User: The target is a putative zinc ribbon domain-containing protein from unclassified Bacteroidota.

Target sequence: MEKQICQSCGITLTEENKGLNADKSQNEEYCHYCFNYGEFTEPKMTLDLQIKKLSEMAISNFNLSEDEALTMAKKTLPKLKRWQH

Starting minibinder: KKKLADRKREARERLEELKREYQRFAAESGDDEDEDGDFSDETVLRIIDKFIEAIEDEDAPLTEFELNFALSWIEQLILIVIAARAKKKRKQ

Predicted structure:
């Protein structure tokens, strides 16, 4: 019903892609690409760098225009828990 | 465990379903009311089509992360547009 999304990169969380806490239990907020055994895989990542990384992937792999990719990233990523301070 | 080809087919089918759902929403909504939004109906549909086309490309090396990313971004985009139009109607 409700879809949980990774609070770092925005992908939909599944039983197969949840990251692990330090005690190896499943983390319910972050995917395993972003969070591994209690730690962020890229601990120095910033919102601006995540916007750049994911928009570049959208352009490269899905042929979005730069404007389309940046607008989607800027509308979706800042709301995620990791980036709210 | 599913193979990547099966996951690509499922993602394409889901994107096509999301496209049909968006088209029904747009038709019921009338015209593009998105003065304060960044996405017209044409732009939303074009983005969905670009994702579908990339997934259908047999030569494109897409990973499970990229397939999930495409679906998640489209679902979020649609929710953003729906919310923006509901907000605009309340301002009238």
């Amino acid at each position: 019903m409700e879809k949980q999304i990774c609070q770092s990169c925005g992908i939909t969380l599944t039983e197969e892609n949840k990251g692990l806490n330090a005690d190896k239990s499943q983390n319910e907020e972050y995917c395993h690409y972003c969070f591994n055994y209690g730690e962020f895989t890229e601990p120095k990542m910033t919102l601006d760098l995540q916007i750049k990384k994911l928009s570049e992937m959208a352009i490269s792999n899905f042929n979005l225009s730069e404007d389309e990719a940046l607008t989607m990233a800027k509308k979706t990523l800042p709301k995620l828990k990791r980036w709210q301070h | 465990k599913k193979k990547l080809a099966d996951r690509k087919r499922e993602a394409r089918e889901r994107l096509e379903e999301l496209k049909r759902e968006y088209q029904r929403f747009a038709a019921e909504s009338g015209d593009d009311e998105d003065e304060d939004g960044d996405f017209s109906d044409e732009t939303v549909l074009r983005i969905i089509d670009k994702f579908i086309e990339a997934i259908e490309d047999e030569d494109a090396p897409l990973t499970e992360f990229e397939l999930n990313f495409a679906l998640s971004w489209i679902e979020q985009l649609i929710l953003i547009v729906i919310a923006a139009r509901a907000k605009k109607k309340r301002k009238q």

Advisor: No experiments stand behind these structures or binding outcomes; all are predictions.

User: Would F51L leave the binder binding any differently from the starting design?

Advisor: No, essentially no differently in the prediction. Binder Phe51, on helix 2, lies against target Phe62 and Leu64. Leucine reaches only Phe62, but binder Ile47 picks up Leu64, perhaps compensating. The starting design remains the parent, the best so far, on which each round builds.

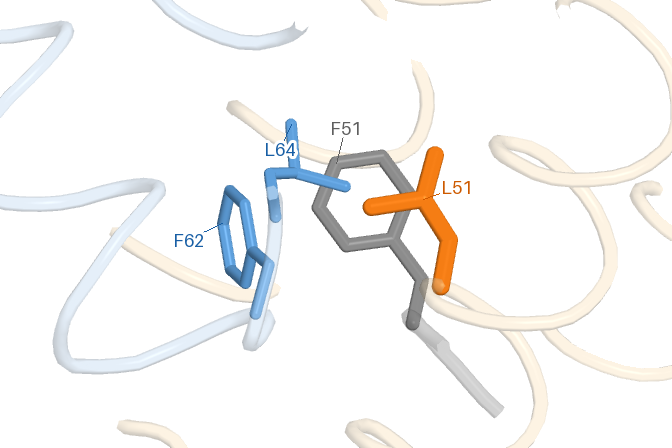
F51L, with the old side chain gray, the new one orange, and target Phe62 and Leu64 blue. These views use one predicted model apiece and draw its polar contacts as dashes; the discussion ignores those that don't recur across predictions.

User: What does E75I do to the strength of the complex?

Advisor: Nothing notable is predicted. Binder Glu75, on helix 3, forms a salt bridge with target Lys3, while isoleucine finds no lasting partner. That bridge seems dispensable, and the parent stays.

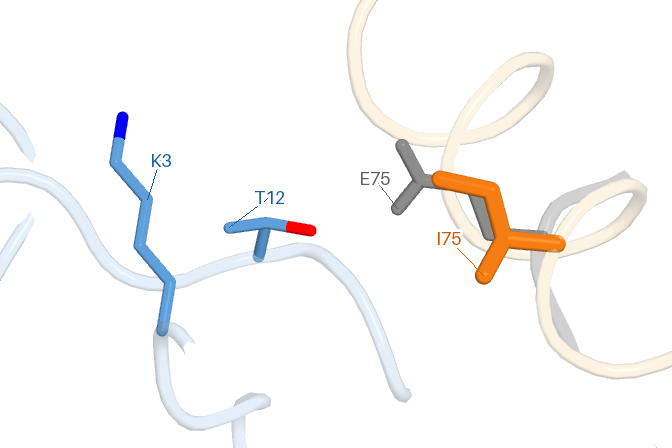
E75I beside target Lys3 and Thr12.

User: Evaluate the effect of F39L on affinity.

Advisor: There is no discernible effect on predicted affinity. On helix 2, binder Phe39 touches target Thr71 and Met72. Leucine trades Met72 for target Lys75, apparently an even exchange, and is not kept.

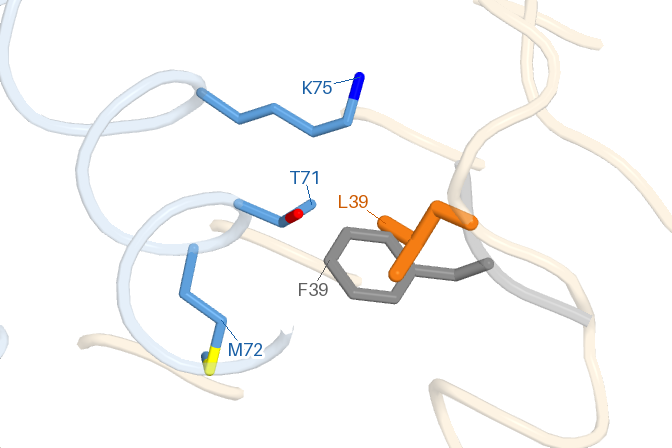
F39L with target Thr71, Met72 and Lys75.

User: Is binding better after F51Y+S72W+W73Y+E75Y, or not?

Advisor: Not better; it is predicted to be far worse. Binder Tyr51 keeps the old contacts, and Trp72 exchanges target Ile11 for Ile5. Binder Tyr73 retains target Met72 but loses Leu54 and Ala73, while Tyr75 gives up the salt bridge. Binder Asn68 also loses its hydrogen bond to the target's Thr12 backbone. Helix 3 may sit less well, though no single mutation can be blamed. The parent stands.

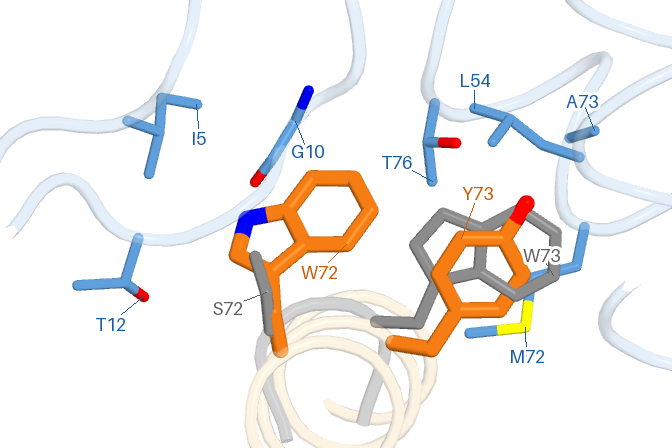
W73Y and S72W among target Ile5, Gly10, Leu54, Met72 and Ala73.

User: What is the expected binding outcome of R7E+K50Y+S72R+E75D?

Advisor: Probably diminished binding. Replacing binder Arg7, on helix 1, and Lys50, on helix 2, removes salt bridges to target Glu16 and Glu68. Binder Arg72 still bonds to the target's Gly10 backbone, and Asp75 still pairs with target Lys3. Poorer charge matching may contribute, and the set is dropped.

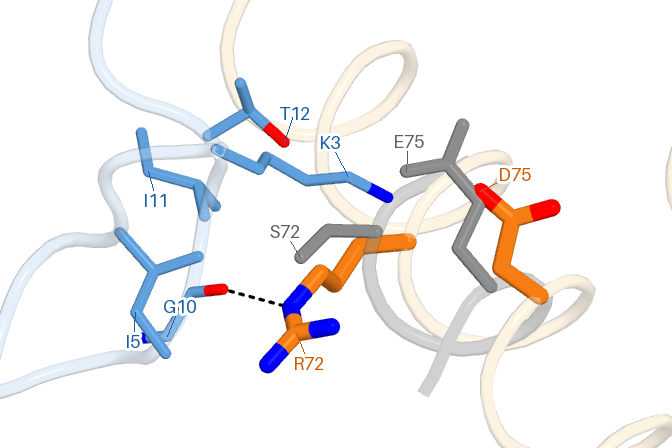
S72R and E75D near target Lys3, Ile5, Gly10 and Ile11.

User: Would K50W+F65Y+N68V+F69E make the binder better?

Advisor: Probably not; it looks far worse, and the binder cannot be placed reliably enough to read new contacts. In the parent, which stays, Phe65 and Phe69 on helix 3 cover a hydrophobic target patch including Leu54 and Met57. Burying glutamate there could be costly, but the mutations are not separated.

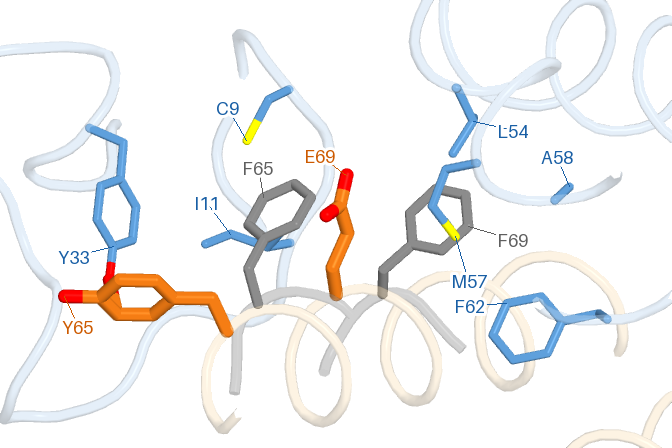
F69E and F65Y with target Ile11, Tyr33, Leu54, Met57 and Phe62.

User: Would W73H leave the binder binding any differently from the parent?

Advisor: Yes, more strongly, by prediction. Binder Trp73 rests against target Leu54, Met72 and Ala73. Histidine keeps Met72, meets target Gly10 and Leu77, and hydrogen-bonds to the target's Thr76 and Cys9 backbone. A less bulky side chain that settles beside Gly10 and Thr76 may suit this partly polar spot. W73H is carried forward as the new parent.

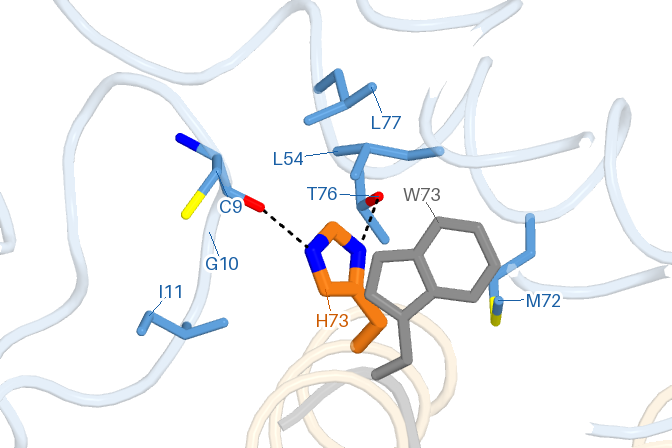
W73H among target Cys9, Gly10, Leu54, Met72, Thr76 and Leu77.

User: What does D34E+F51L+A54P+S72V do to the strength of the complex?

Advisor: It weakens the modelled complex greatly. Binder loop position 34 still has no stable contact, and Leu51 loses target Leu64 and Met72. Binder Val72 lacks serine's hydrogen bonds to target Gly10 and Thr12. Binder Pro54 still touches target Phe62, but proline can distort a helix. Any of these last three could matter, and the set is discarded.

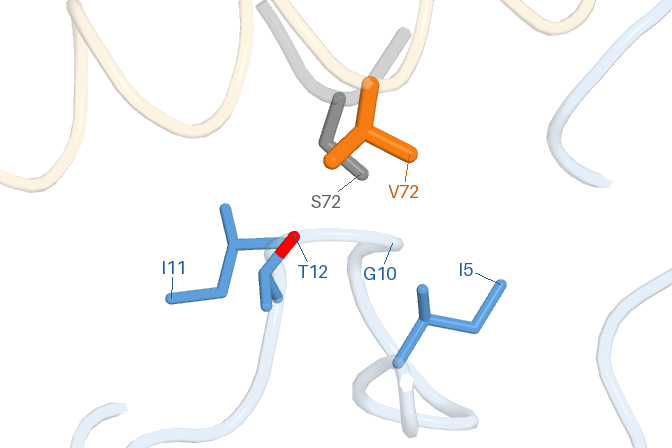
S72V beside target Ile5, Gly10, Ile11 and Thr12.

User: Evaluate the effect of T43M on affinity.

Advisor: No discernible effect is computed. Binder Thr43, on helix 2, only grazes target Glu68, whereas the longer methionine lies along Glu68 and Thr71. The added contact brings no evident benefit, so the parent stays.

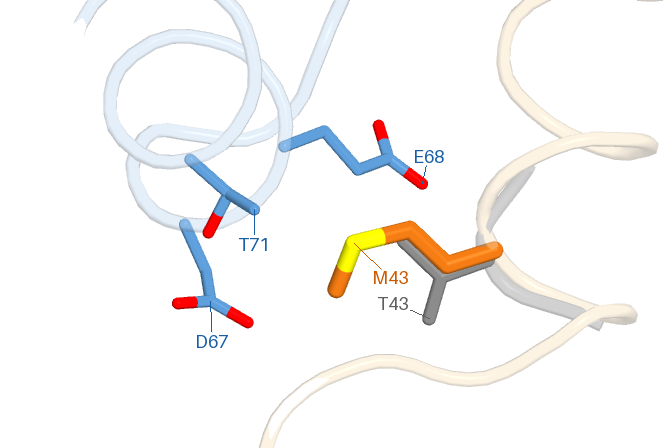
T43M with target Asp67, Glu68 and Thr71.

User: Is binding better after A54V, or not?

Advisor: Not better; predicted binding is unchanged. Alanine and valine at this helix 2 position both meet target Phe62. There seems to be room for a slightly larger hydrophobic group, but the parent is retained.

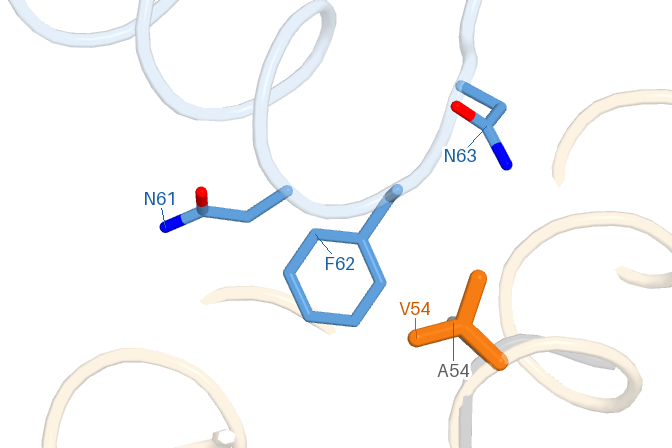
A54V near target Asn61, Phe62 and Asn63.

User: What is the expected binding outcome of R46V?

Advisor: Probably unchanged binding. Binder Arg46, on helix 2, forms a salt bridge with target Glu68, which valine hardly reaches. Binder Lys50 also pairs with Glu68, perhaps making the arginine redundant. The mutation is not adopted.

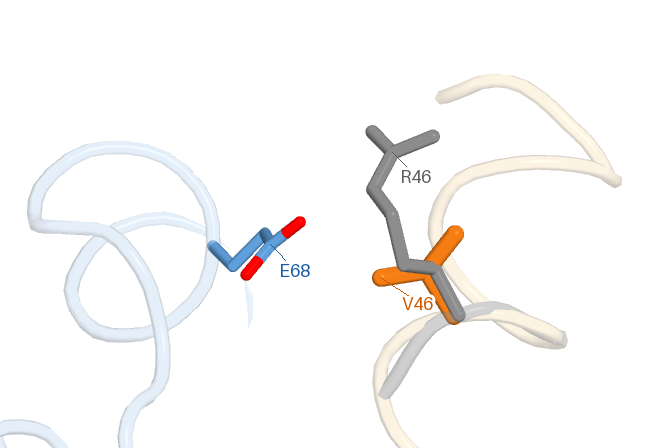
R46V beside target Glu68.

User: Would L77I make the binder better?

Advisor: Probably not; it looks unchanged. On helix 3, isoleucine keeps leucine's contacts with target Met72 and Lys75 and adds Thr76, while binder Ile80 loses target Thr76 and Lys79. These shifts may cancel, and the parent stands.

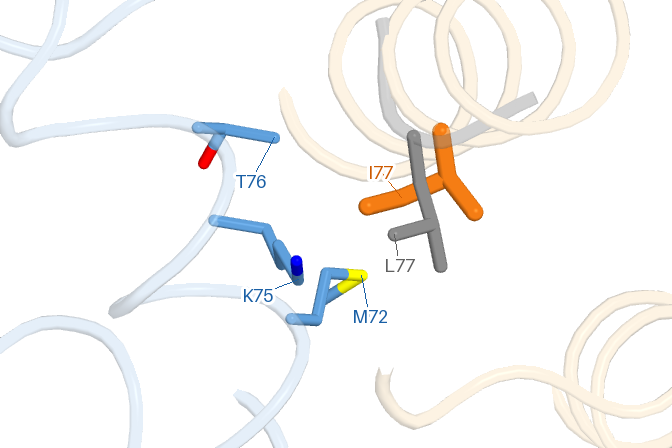
L77I with target Met72, Lys75 and Thr76.

User: Would D36W+E66H+N68Q+H73M leave the binder binding any differently from the parent?

Advisor: No, essentially no differently, as modelled. Binder position 36 remains marginal, His66 preserves glutamate's contacts, and Gln68 hydrogen-bonds to target Asn17 instead of Thr12. Binder Met73 fits against target Gly10, Met72 and Thr76 without histidine's hydrogen bonds. Fit may therefore matter more than those bonds, although the accompanying mutations could mask a loss. The parent stays.

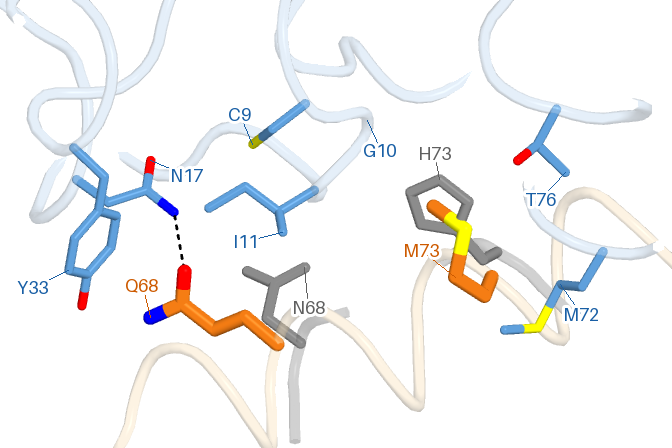
H73M and N68Q among target Gly10, Ile11, Asn17, Met72 and Thr76.

User: What does D36L+L62K+S72N+I74E do to the strength of the complex?

Advisor: It is predicted to weaken it. Binder loop residue Lys62 gains a hydrogen bond to the target's Asn61 backbone, and Asn72 adds one to target Lys3. However, binder Gln76 loses target Gly10 and Thr76, and binder Glu66 loses target Met57. Binder Leu36 and Glu74 have no lasting target partner, though a charge replacing Ile74 might unsettle the binder's own fold. The cause is unresolved, and nothing is kept.

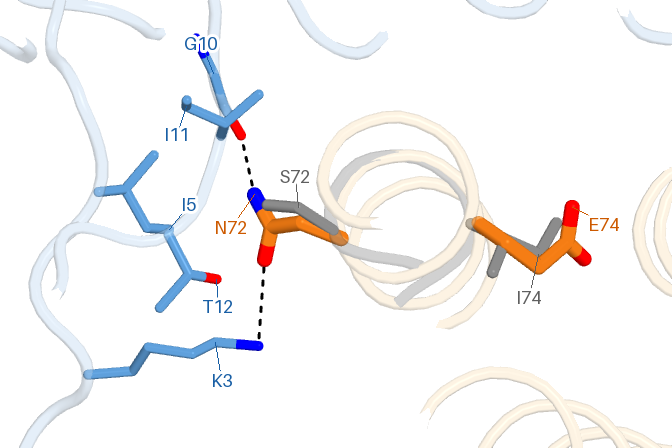
S72N and I74E with target Lys3, Gly10, Ile11 and Thr12.

User: Evaluate the effect of Q76L on affinity.

Advisor: No discernible effect is expected. On helix 3, leucine keeps glutamine's contact with target Thr76 but loses Ile5 and the hydrogen bond to the Gly10 backbone. That bond appears unnecessary on its own. The parent remains.

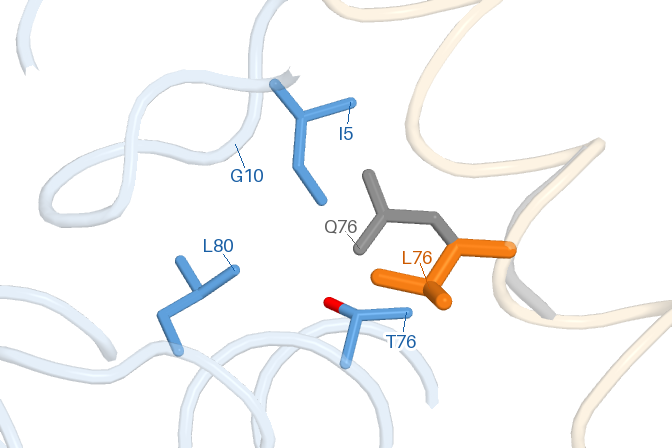
Q76L near target Ile5, Gly10, Thr76 and Leu80.

User: Is binding better after S40M+T43M+A54V+E66H, or not?

Advisor: Better, yes, according to the prediction. On helix 2, binder Met40 brushes target Thr71 and Lys75, where serine has no stable contact, and Met43 extends across target Asp67, Glu68 and Thr71. Binder Val54 stays against target Phe62. Binder His66 keeps target Met57, Asn61 and Phe62, but without glutamate's hydrogen bond to Asn61.

T43M and A54V are each neutral alone, and E66H appears in an earlier neutral set, so the gain may come from Met40 or from the combination; the contacts do not settle it. All four join W73H in the new parent.

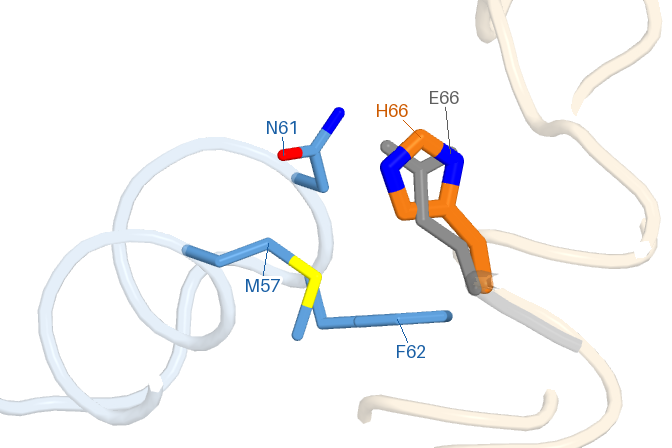
E66H beside target Met57, Asn61 and Phe62.

User: What is the expected binding outcome of K50N+F51Y+E75I+L77F?

Advisor: Probably greatly diminished binding. Binder Asn50 replaces lysine's salt bridge to target Glu68 with a hydrogen bond and loses the Asn63 backbone. Binder Tyr51 loses target Met72, Ile75 loses target Lys3, and Phe77 adds target Thr71. Since E75I alone is neutral in an earlier round, suspicion falls on the others, perhaps through lost charge pairing or crowding around Met72. The parent is kept.

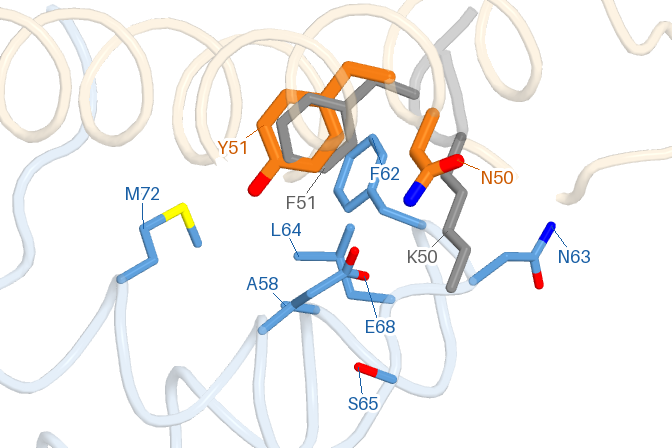
K50N and F51Y among target Phe62, Asn63, Leu64, Glu68 and Met72.

User: Would K88A make the binder better?

Advisor: Probably not; it looks unchanged. Binder position 88 lies near the end of helix 3, where neither lysine nor alanine engages the target. The parent stays.

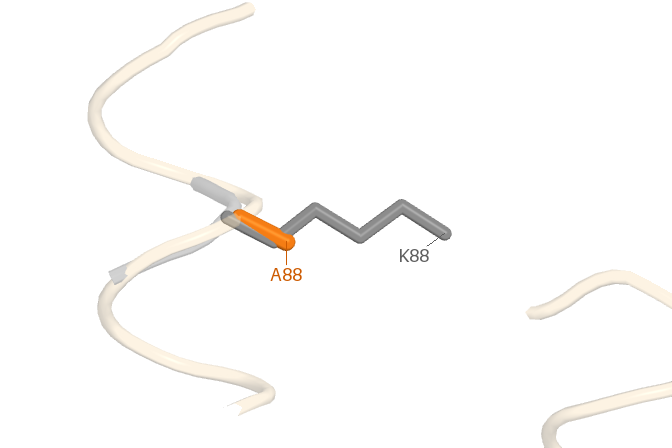
K88A, with no target residue close enough to draw.

User: Which design is best overall?

Advisor: The one carrying S40M+T43M+A54V+E66H+W73H. It is predicted to bind far better than the start, with a confidently modelled interface.

Final sequence: KKKLADRKREARERLEELKREYQRFAAESGDDEDEDGDFMDEMVLRIIDKFIEVIEDEDAPLTEFHLNFALSHIEQLILIVIAARAKKKRKQ

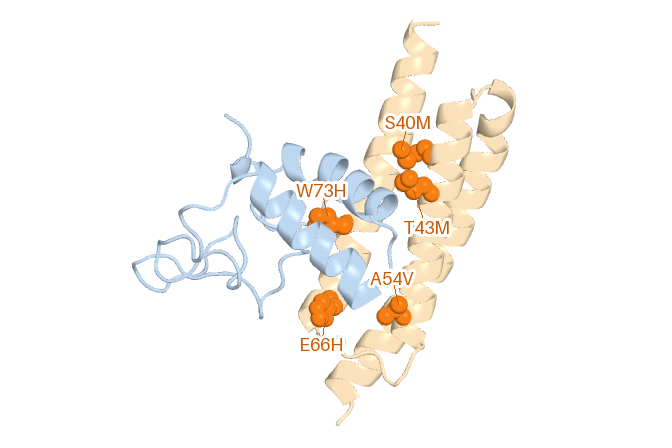
The whole final complex, with the target pale blue, the binder pale orange, and side chains that differ from the start as orange spheres.

User: What does this target want from a binder?

Advisor: The predictions favor a hydrophobic center on helices 2 and 3, where binder Phe51, Phe65 and Phe69 together cover target Ile11, Tyr33, Leu54, Met57, Phe62, Leu64 and Met72. The clearest single preference is histidine over tryptophan at binder position 73, beside target Gly10 and Thr76; methionine may also serve.

Around that center, the favored binder has a small polar Ser72 bonding to target Gly10 and Thr12, and a positive Lys50 pairing with target Glu68. Its Met40, Met43, Val54 and His66 help as a group. Binder positions 39, 46, 75, 76, 77 and 88 each tolerate the single mutation tried, as position 51 tolerates leucine in the starting design.

The predictions disfavor every set that replaces binder Lys50 or Ser72, including those with tyrosine at 51, proline at 54, or glutamate at 69 or 74. These are choices to avoid provisionally, since none is examined alone.